The binder covers a surface of ubiquitinyl hydrolase 1 from Echinostoma caproni that combines an exposed strand edge with a neighboring sheet of aliphatic and aromatic side chains. It is a 74-residue minibinder, with two helices lying against the target and its first strand running along that edge.

Target sequence: MCNGLNQYALLSLPEVLCVHLKRFRSHYTDTSKITAAVAFPLHDLDLRPYLHEDCTDEVTTYDLISVICHHGGYGGGHYITYALNWRSQKWYEFDDDLVTERDPEQIAQLTSEAYILFYR

Starting binder: QREDEYEDYAEAVFDILQDLDEDSGFDDDDSEEEKKRKKRAILRAFEASGIYRNFAVLSFDPDGRPIIAYRARQ

Folding the sequences together gives this model.
Amino acid sequence: MCNGLNQYALLSLPEVLCVHLKRFRSHYTDTSKITAAVAFPLHDLDLRPYLHEDCTDEVTTYDLISVICHHGGYGGGHYITYALNWRSQKWYEFDDDLVTERDPEQIAQLTSEAYILFYR
Amino acid sequence: QREDEYEDYAEAVFDILQDLDEDSGFDDDDSEEEKKRKKRAILRAFEASGIYRNFAVLSFDPDGRPIIAYRARQ
Repeated sequence: MCNGLNQYALLSLPEVLCVHLKRFRSHYTDTSKITAAVAFPLHDLDLRPYLHEDCTDEVTTYDLISVICHHGGYGGGHYITYALNWRSQKWYEFDDDLVTERDPEQIAQLTSEAYILFYR
Repeated sequence: QREDEYEDYAEAVFDILQDLDEDSGFDDDDSEEEKKRKKRAILRAFEASGIYRNFAVLSFDPDGRPIIAYRARQ
């Protein structure tokens, strides 16, 4: 049993892991966006802490392949997608029609904007 | 077709994320435009990154501990 954790855990390893950061809160008429910084690794995210105890024998590390960022306030704002091109191994920012190459360090700095992350 | 599969996977992720945001107190008053922008961002992430097959979603409160896990597609 893990101390203090609710283990609604994964029973098997997915090919793609979606990490969702719950930045939007609504409580009756109060709504807000949580902009707390969350450091996320570009490489070697270890899924083992989130696996059910019965699923302990697998290679459990994942690398980031894309991140969706949200800019602005609750109920609106702007989504920007960052994705790793598998052939060139370069990161690209997709801001509507604008496509811009980005350094991995720039991706790693999106700690307050990252909303949805995909790992493989 | 793979292109059809990307759209199907993006829609599945969108549906799960909408449910998860509602469970965290996020109500279902997103405008139709906000929903479209979110779907488009998810689809672009799938298209730009290449291959998606089975996936799982882990949802985290940014202030703390993981909250919910989903496994879509087998």

Every structure and outcome here is computed, and none comes from a measured affinity. Each round adds mutations to the template, meaning the best design so far. Mutations are always in the binder, and target residues are marked as such.

We begin with Y52Q/L58I, and with these in place the binder is predicted to underperform the template. In the loop after helix 2, Y52 rests against target V16, whereas glutamine finds no lasting partner. On strand 1, isoleucine keeps the backbone hydrogen bonds of L58 but loses target L10. Reduced nonpolar contact may be the cost, though either mutation could be responsible.

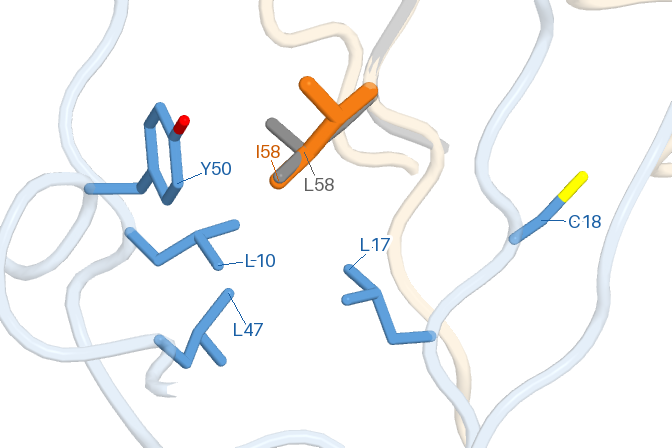
L58I near target L10, L17 and Y50, with the old side chain gray, the new one orange and target residues blue. Only one of the repeated predictions is pictured each time, with dashes for its possible hydrogen bonds; the text counts only contacts that most of the models share.

Next comes L17V/D29G/A69M, which on this prediction would strengthen binding. The smaller valine in helix 1 still meets target H20 and I116, and loop position 29 has no steady contact either way. On strand 2, A69 only grazes target L10, while the longer methionine reaches target Y8, a plausible source of the gain. All three mutations enter the template.

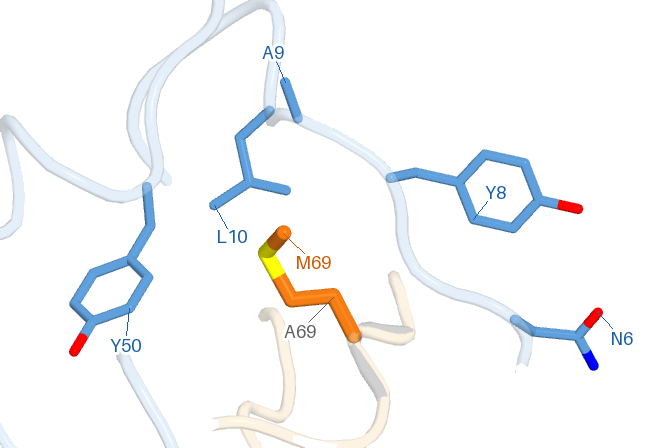
A69M among target Y8, A9, L10 and Y50.

D30E/F55V probably leaves the binder holding the target more tightly. Glutamate, a carbon longer than aspartate, gives loop position 30 a hydrogen bond to target Y79. Valine, well suited to strands, preserves the contact of F55 with target V16 using less bulk. Binder A48 and S49 also gain hydrogen bonds to the target backbone. Both mutations are carried forward.

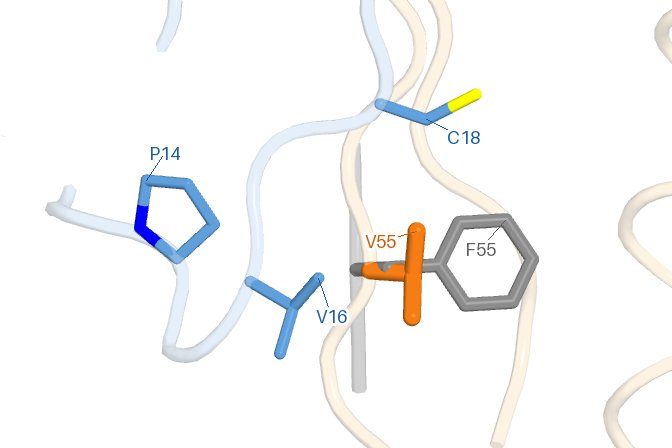
F55V beside target P14, V16 and C18.

For D28Y/K38L, the computed verdict is neutral, so the template stays. In helix 2, leucine lies against target Y79 and Y115 as the lysine does, but cannot hydrogen-bond to the latter. Loop residue 28 trades a backbone bond to target Y74 for a bond to target Y115, which may compensate.

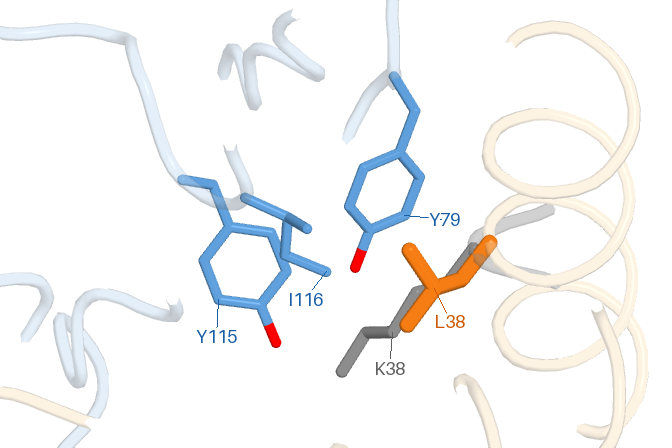
K38L with target Y79, Y115 and I116.

In the D21F/F46M/P62Y variant, predicted recognition of the target is far poorer. D21, in helix 1, hydrogen-bonds to target H20 and Y115, and phenylalanine can offer only nonpolar contact, here with target F24 and Y115. Methionine keeps the hold of helix 2 on target F118, and the loop tyrosine adds target K22 and R25. The lost hydrogen bonds are the likeliest explanation.

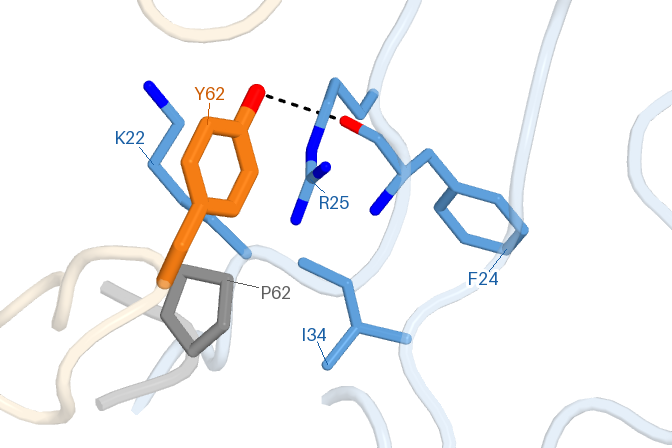
P62Y near target K22, F24, R25 and I34.

With E34P/M69F, the binder is expected to match the template, which is retained. Position 34, early in helix 2, merely brushes the target with either residue. M69 by now touches target A9, L10 and Y50, and phenylalanine holds none of them, so those contacts seem dispensable or offset elsewhere.

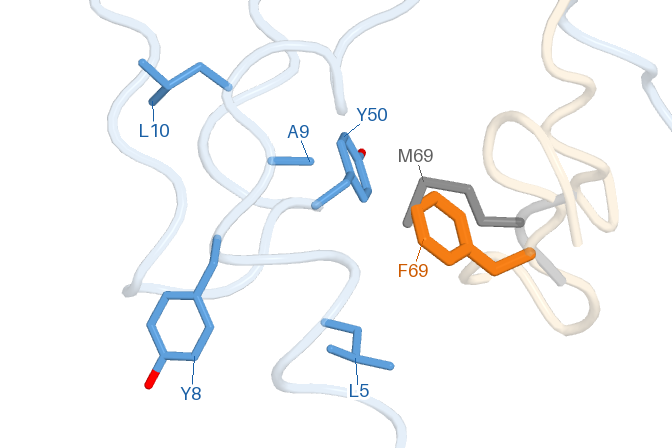
M69F near target Y8, A9, L10 and Y50.

A41P/I42V/A45V would, by prediction, make binding much weaker. The model cannot place this variant reliably, so its contacts are unknown. In the template, these helix 2 residues cover target I68, I116 and F118, and the A41 backbone bonds to target T81. Proline and beta-branched valine are poor helix formers, so a disturbed helix is a reasonable guess.

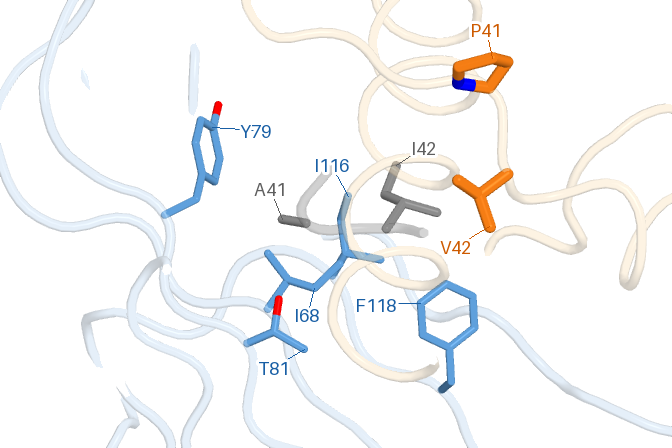
A41P and I42V laid onto the earlier design's pose, with target I68, Y79, T81, I116 and F118.

S24D/F26L/A48V/I68G likely tightens the binder's grip. The new loop aspartate forms a salt bridge with target K22. Late in helix 2, valine keeps the contact of alanine with target F94 and extends to target A83 and N85, apparently filling spare room. Loop position 26 and strand 2 position 68 have no regular partner before or after. The credit cannot be divided, and all four join the template.

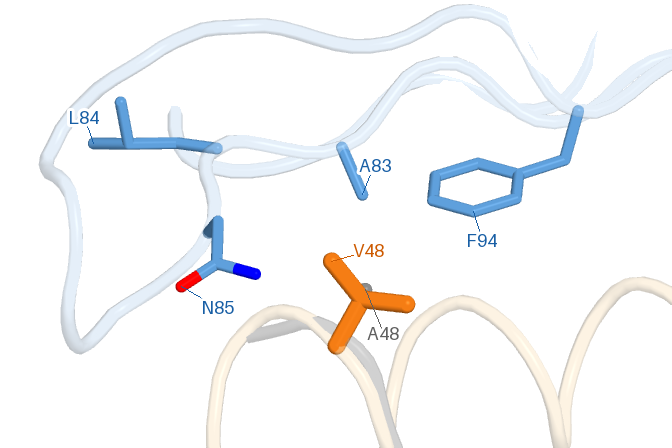
A48V against target A83, L84, N85 and F94.

The G50F/S59R variant is judged destabilizing for binding in the model. The loop phenylalanine adds contact with target W86 and keeps the backbone bond to target R120. On strand 1, arginine bonds to target H20 as serine does, but brings a positive charge close to target K22. Repulsion may outweigh the added contact, and losing a flexible glycine could also matter.

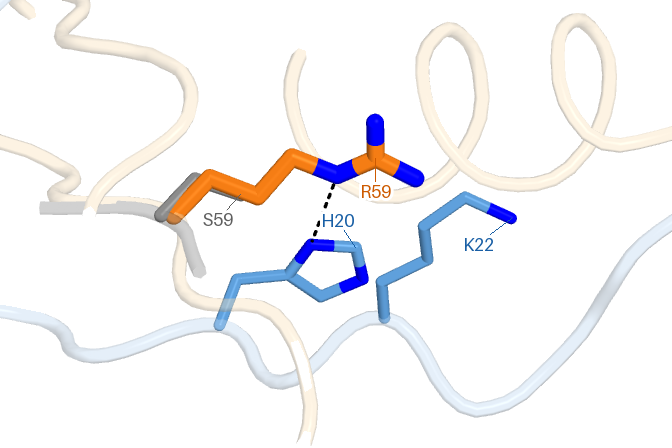
S59R beside target H20 and K22.

With E30N/R37Y, computed recognition equals that of the template, and neither mutation is kept. Asparagine gives up the loop's hydrogen bond to target Y79, while position 37 in helix 2 only skims that ring with either side chain. This suggests the E30 bond is worth little, and that F55V may have mattered more when the two arrived together.

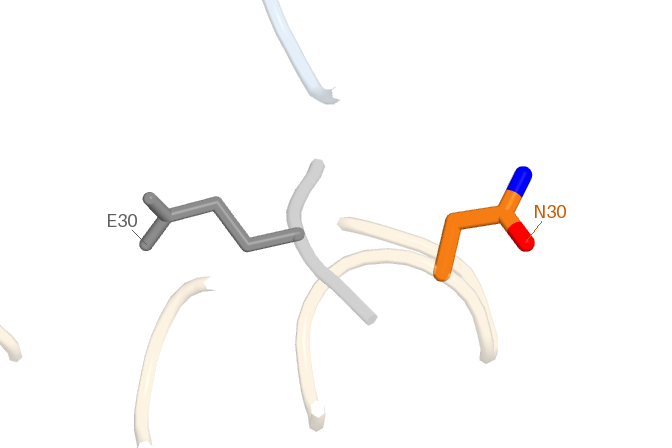
E30N, with the old binder laid onto the new pose and no target residue near enough to draw.

Carrying D21I/A45D/L58Y, the binder is predicted to fall far below the template. No trustworthy pose emerges, so we can reason only from the old contacts. Isoleucine cannot make the hydrogen bonds of D21, aspartate puts a charge where A45 meets the ring of target F118, and tyrosine may crowd the strand near target Y50.

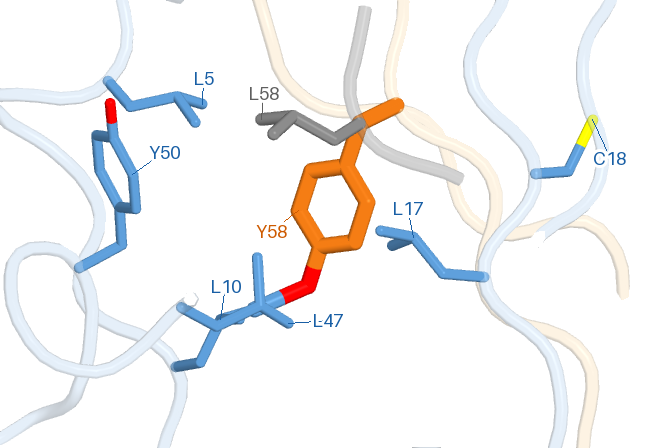
L58Y among target L10, L17, C18 and Y50.

On this prediction, E34Q/K38F would make no difference to binding, and the template stands. Glutamine exchanges contact with target G75 for a bond to the backbone of target G77. Phenylalanine loses the lysine's bond to target Y115 but spreads onto target I68 and I116. As with leucine, position 38 appears to accept a nonpolar residue without benefiting.

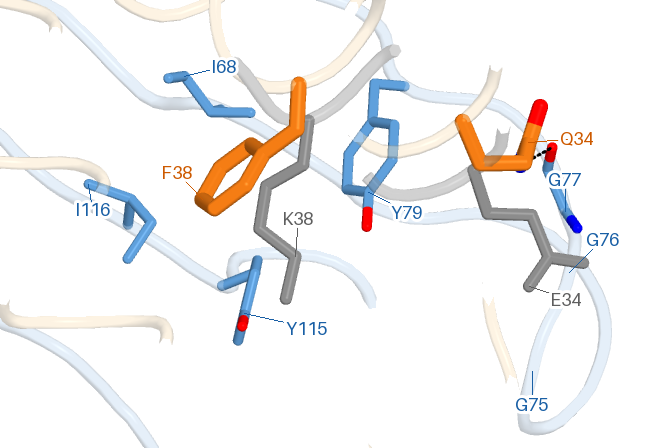
K38F and E34Q with target I68, G77, Y79, Y115 and I116.

E47L/V55W/A56F/M69F probably leaves the binder attached far less tightly. Position 47 in helix 2 stays marginal, tryptophan still meets target V16, F56 adds target L10, and F69 trades target L10 for neighbors including V19 and Y119. However, the pose shifts, and helix 1 residues V13 and V17 lose their partners. The extra bulk on the strands may be displacing the binder.

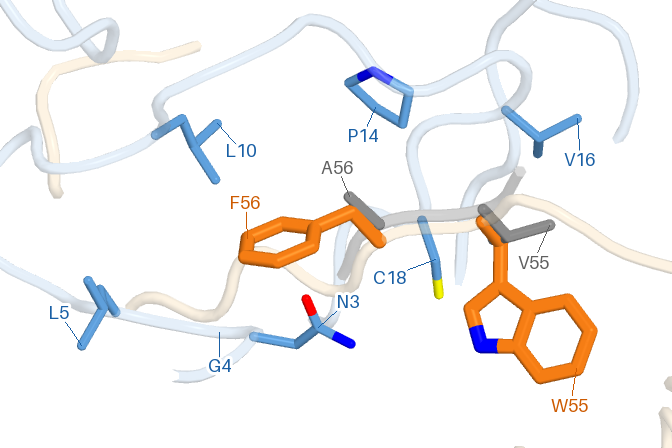
A56F and V55W near target L10, P14, V16 and C18.

For K38M/A45P/R53Y, the modelled effect on binding is destabilizing. Methionine drops the hydrogen bond to target Y115, though other replacements do so harmlessly. Proline touches more of the target than A45, adding S66, I68 and T81, but may strain the middle of helix 2. The loop tyrosine replaces a salt bridge to target E15 with uncharged contact, another possible cost.

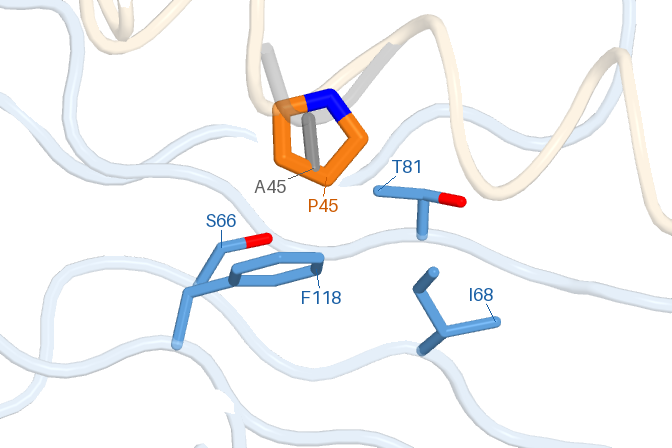
A45P against target S66, I68, T81 and F118.

In the A41M/R44K/E47A/L58A variant, recognition is predicted to be unchanged, so we keep the template. In helix 2, methionine swaps target I68 for Y79, lysine loses the arginine's bond to the backbone of target D96, and alanine gives up a faint touch on target W86. A58 loses target Y50 but still pairs with target C18 and H20, suggesting that its backbone matters most.

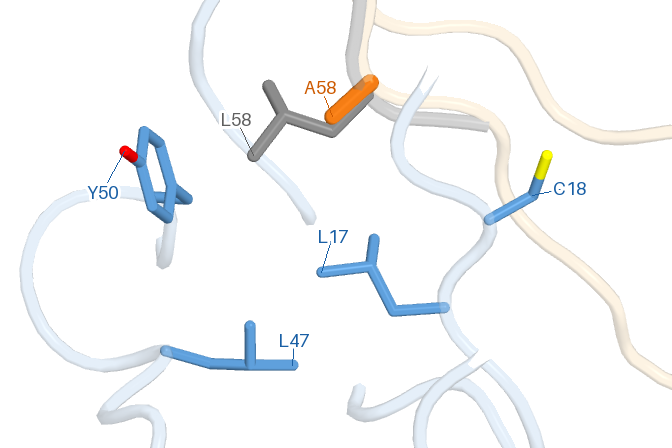
L58A near target L17, C18, L47 and Y50.

With V17W/V55W in place, the binder does far worse than the template in the prediction. V17 nestles against target H20 and I116, whereas tryptophan makes no stable contact, and binder D21 loses its bond to target H20. W55 reaches only target V16, as valine does. The large ring seems to unseat helix 1, although W55 may share the blame.

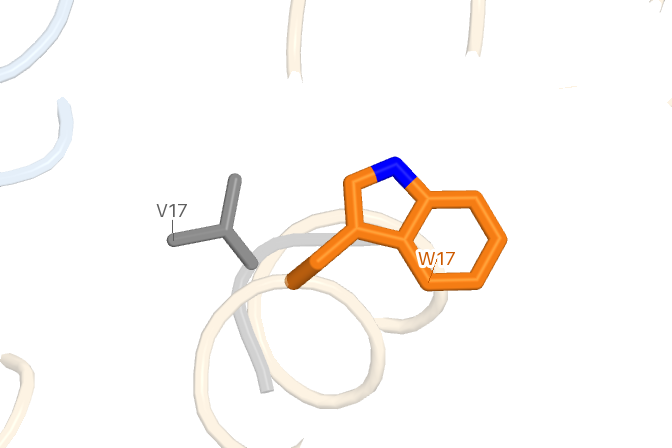
V17W, with the old binder laid onto the new pose and no target residue within drawing range.

D27S/V55F/A56F is expected to weaken binding. Loop position 27 stays off the target. F55 still meets target V16 and F56 adds target L10, but neighboring binder N54 loses side contact with target P14 and E15. Large rings again seem a poor fit at the start of strand 1, and the template is unchanged.

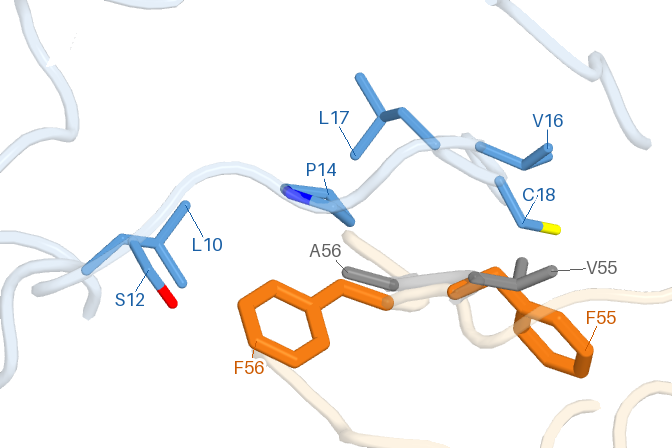
A56F and V55F with target L10, P14, V16 and C18.

The best design is therefore the template carrying L17V/S24D/F26L/D29G/D30E/A48V/F55V/I68G/A69M. It is predicted to bind far better than the start, with a confidently modelled interface.

Final binder: QREDEYEDYAEAVFDIVQDLDEDDGLDDGESEEEKKRKKRAILRAFEVSGIYRNVAVLSFDPDGRPIGMYRARQ

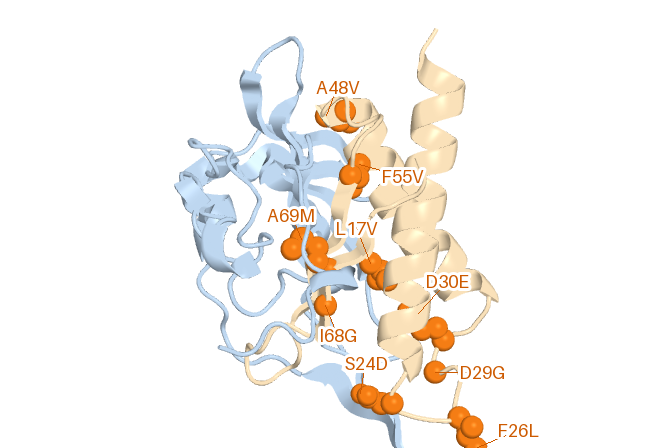
The whole final complex, with the target pale blue, the binder pale orange and side chains that differ from the start as orange spheres.

For this target, the predictions favor a binder strand, residues 54 to 60, whose backbone pairs with target E15, V16, C18, H20 and K22, with compact side chains at 55 and 56. In helix 1, they favor a modest aliphatic residue at 17 against target H20 and I116, and aspartate at 21 to hydrogen-bond with target H20 and Y115. Helix 2 does best with a nonpolar face toward target I68, F118 and F94, including isoleucine at 42, alanine at 45 and valine at 48. Complementary charges, binder D24 to target K22 and binder R53 to target E15, also belong to the favored design, while binder positions 30, 34 and 38 look tolerant.

The predictions disfavor variants with large rings at binder positions 17, 55 or 56, a nonpolar residue at 21, proline at 41 or 45, a charge at 45, or a positive side chain near target K22. Because mutations arrive in groups, each of these preferences is an inference, but together they favor a close fit over added bulk.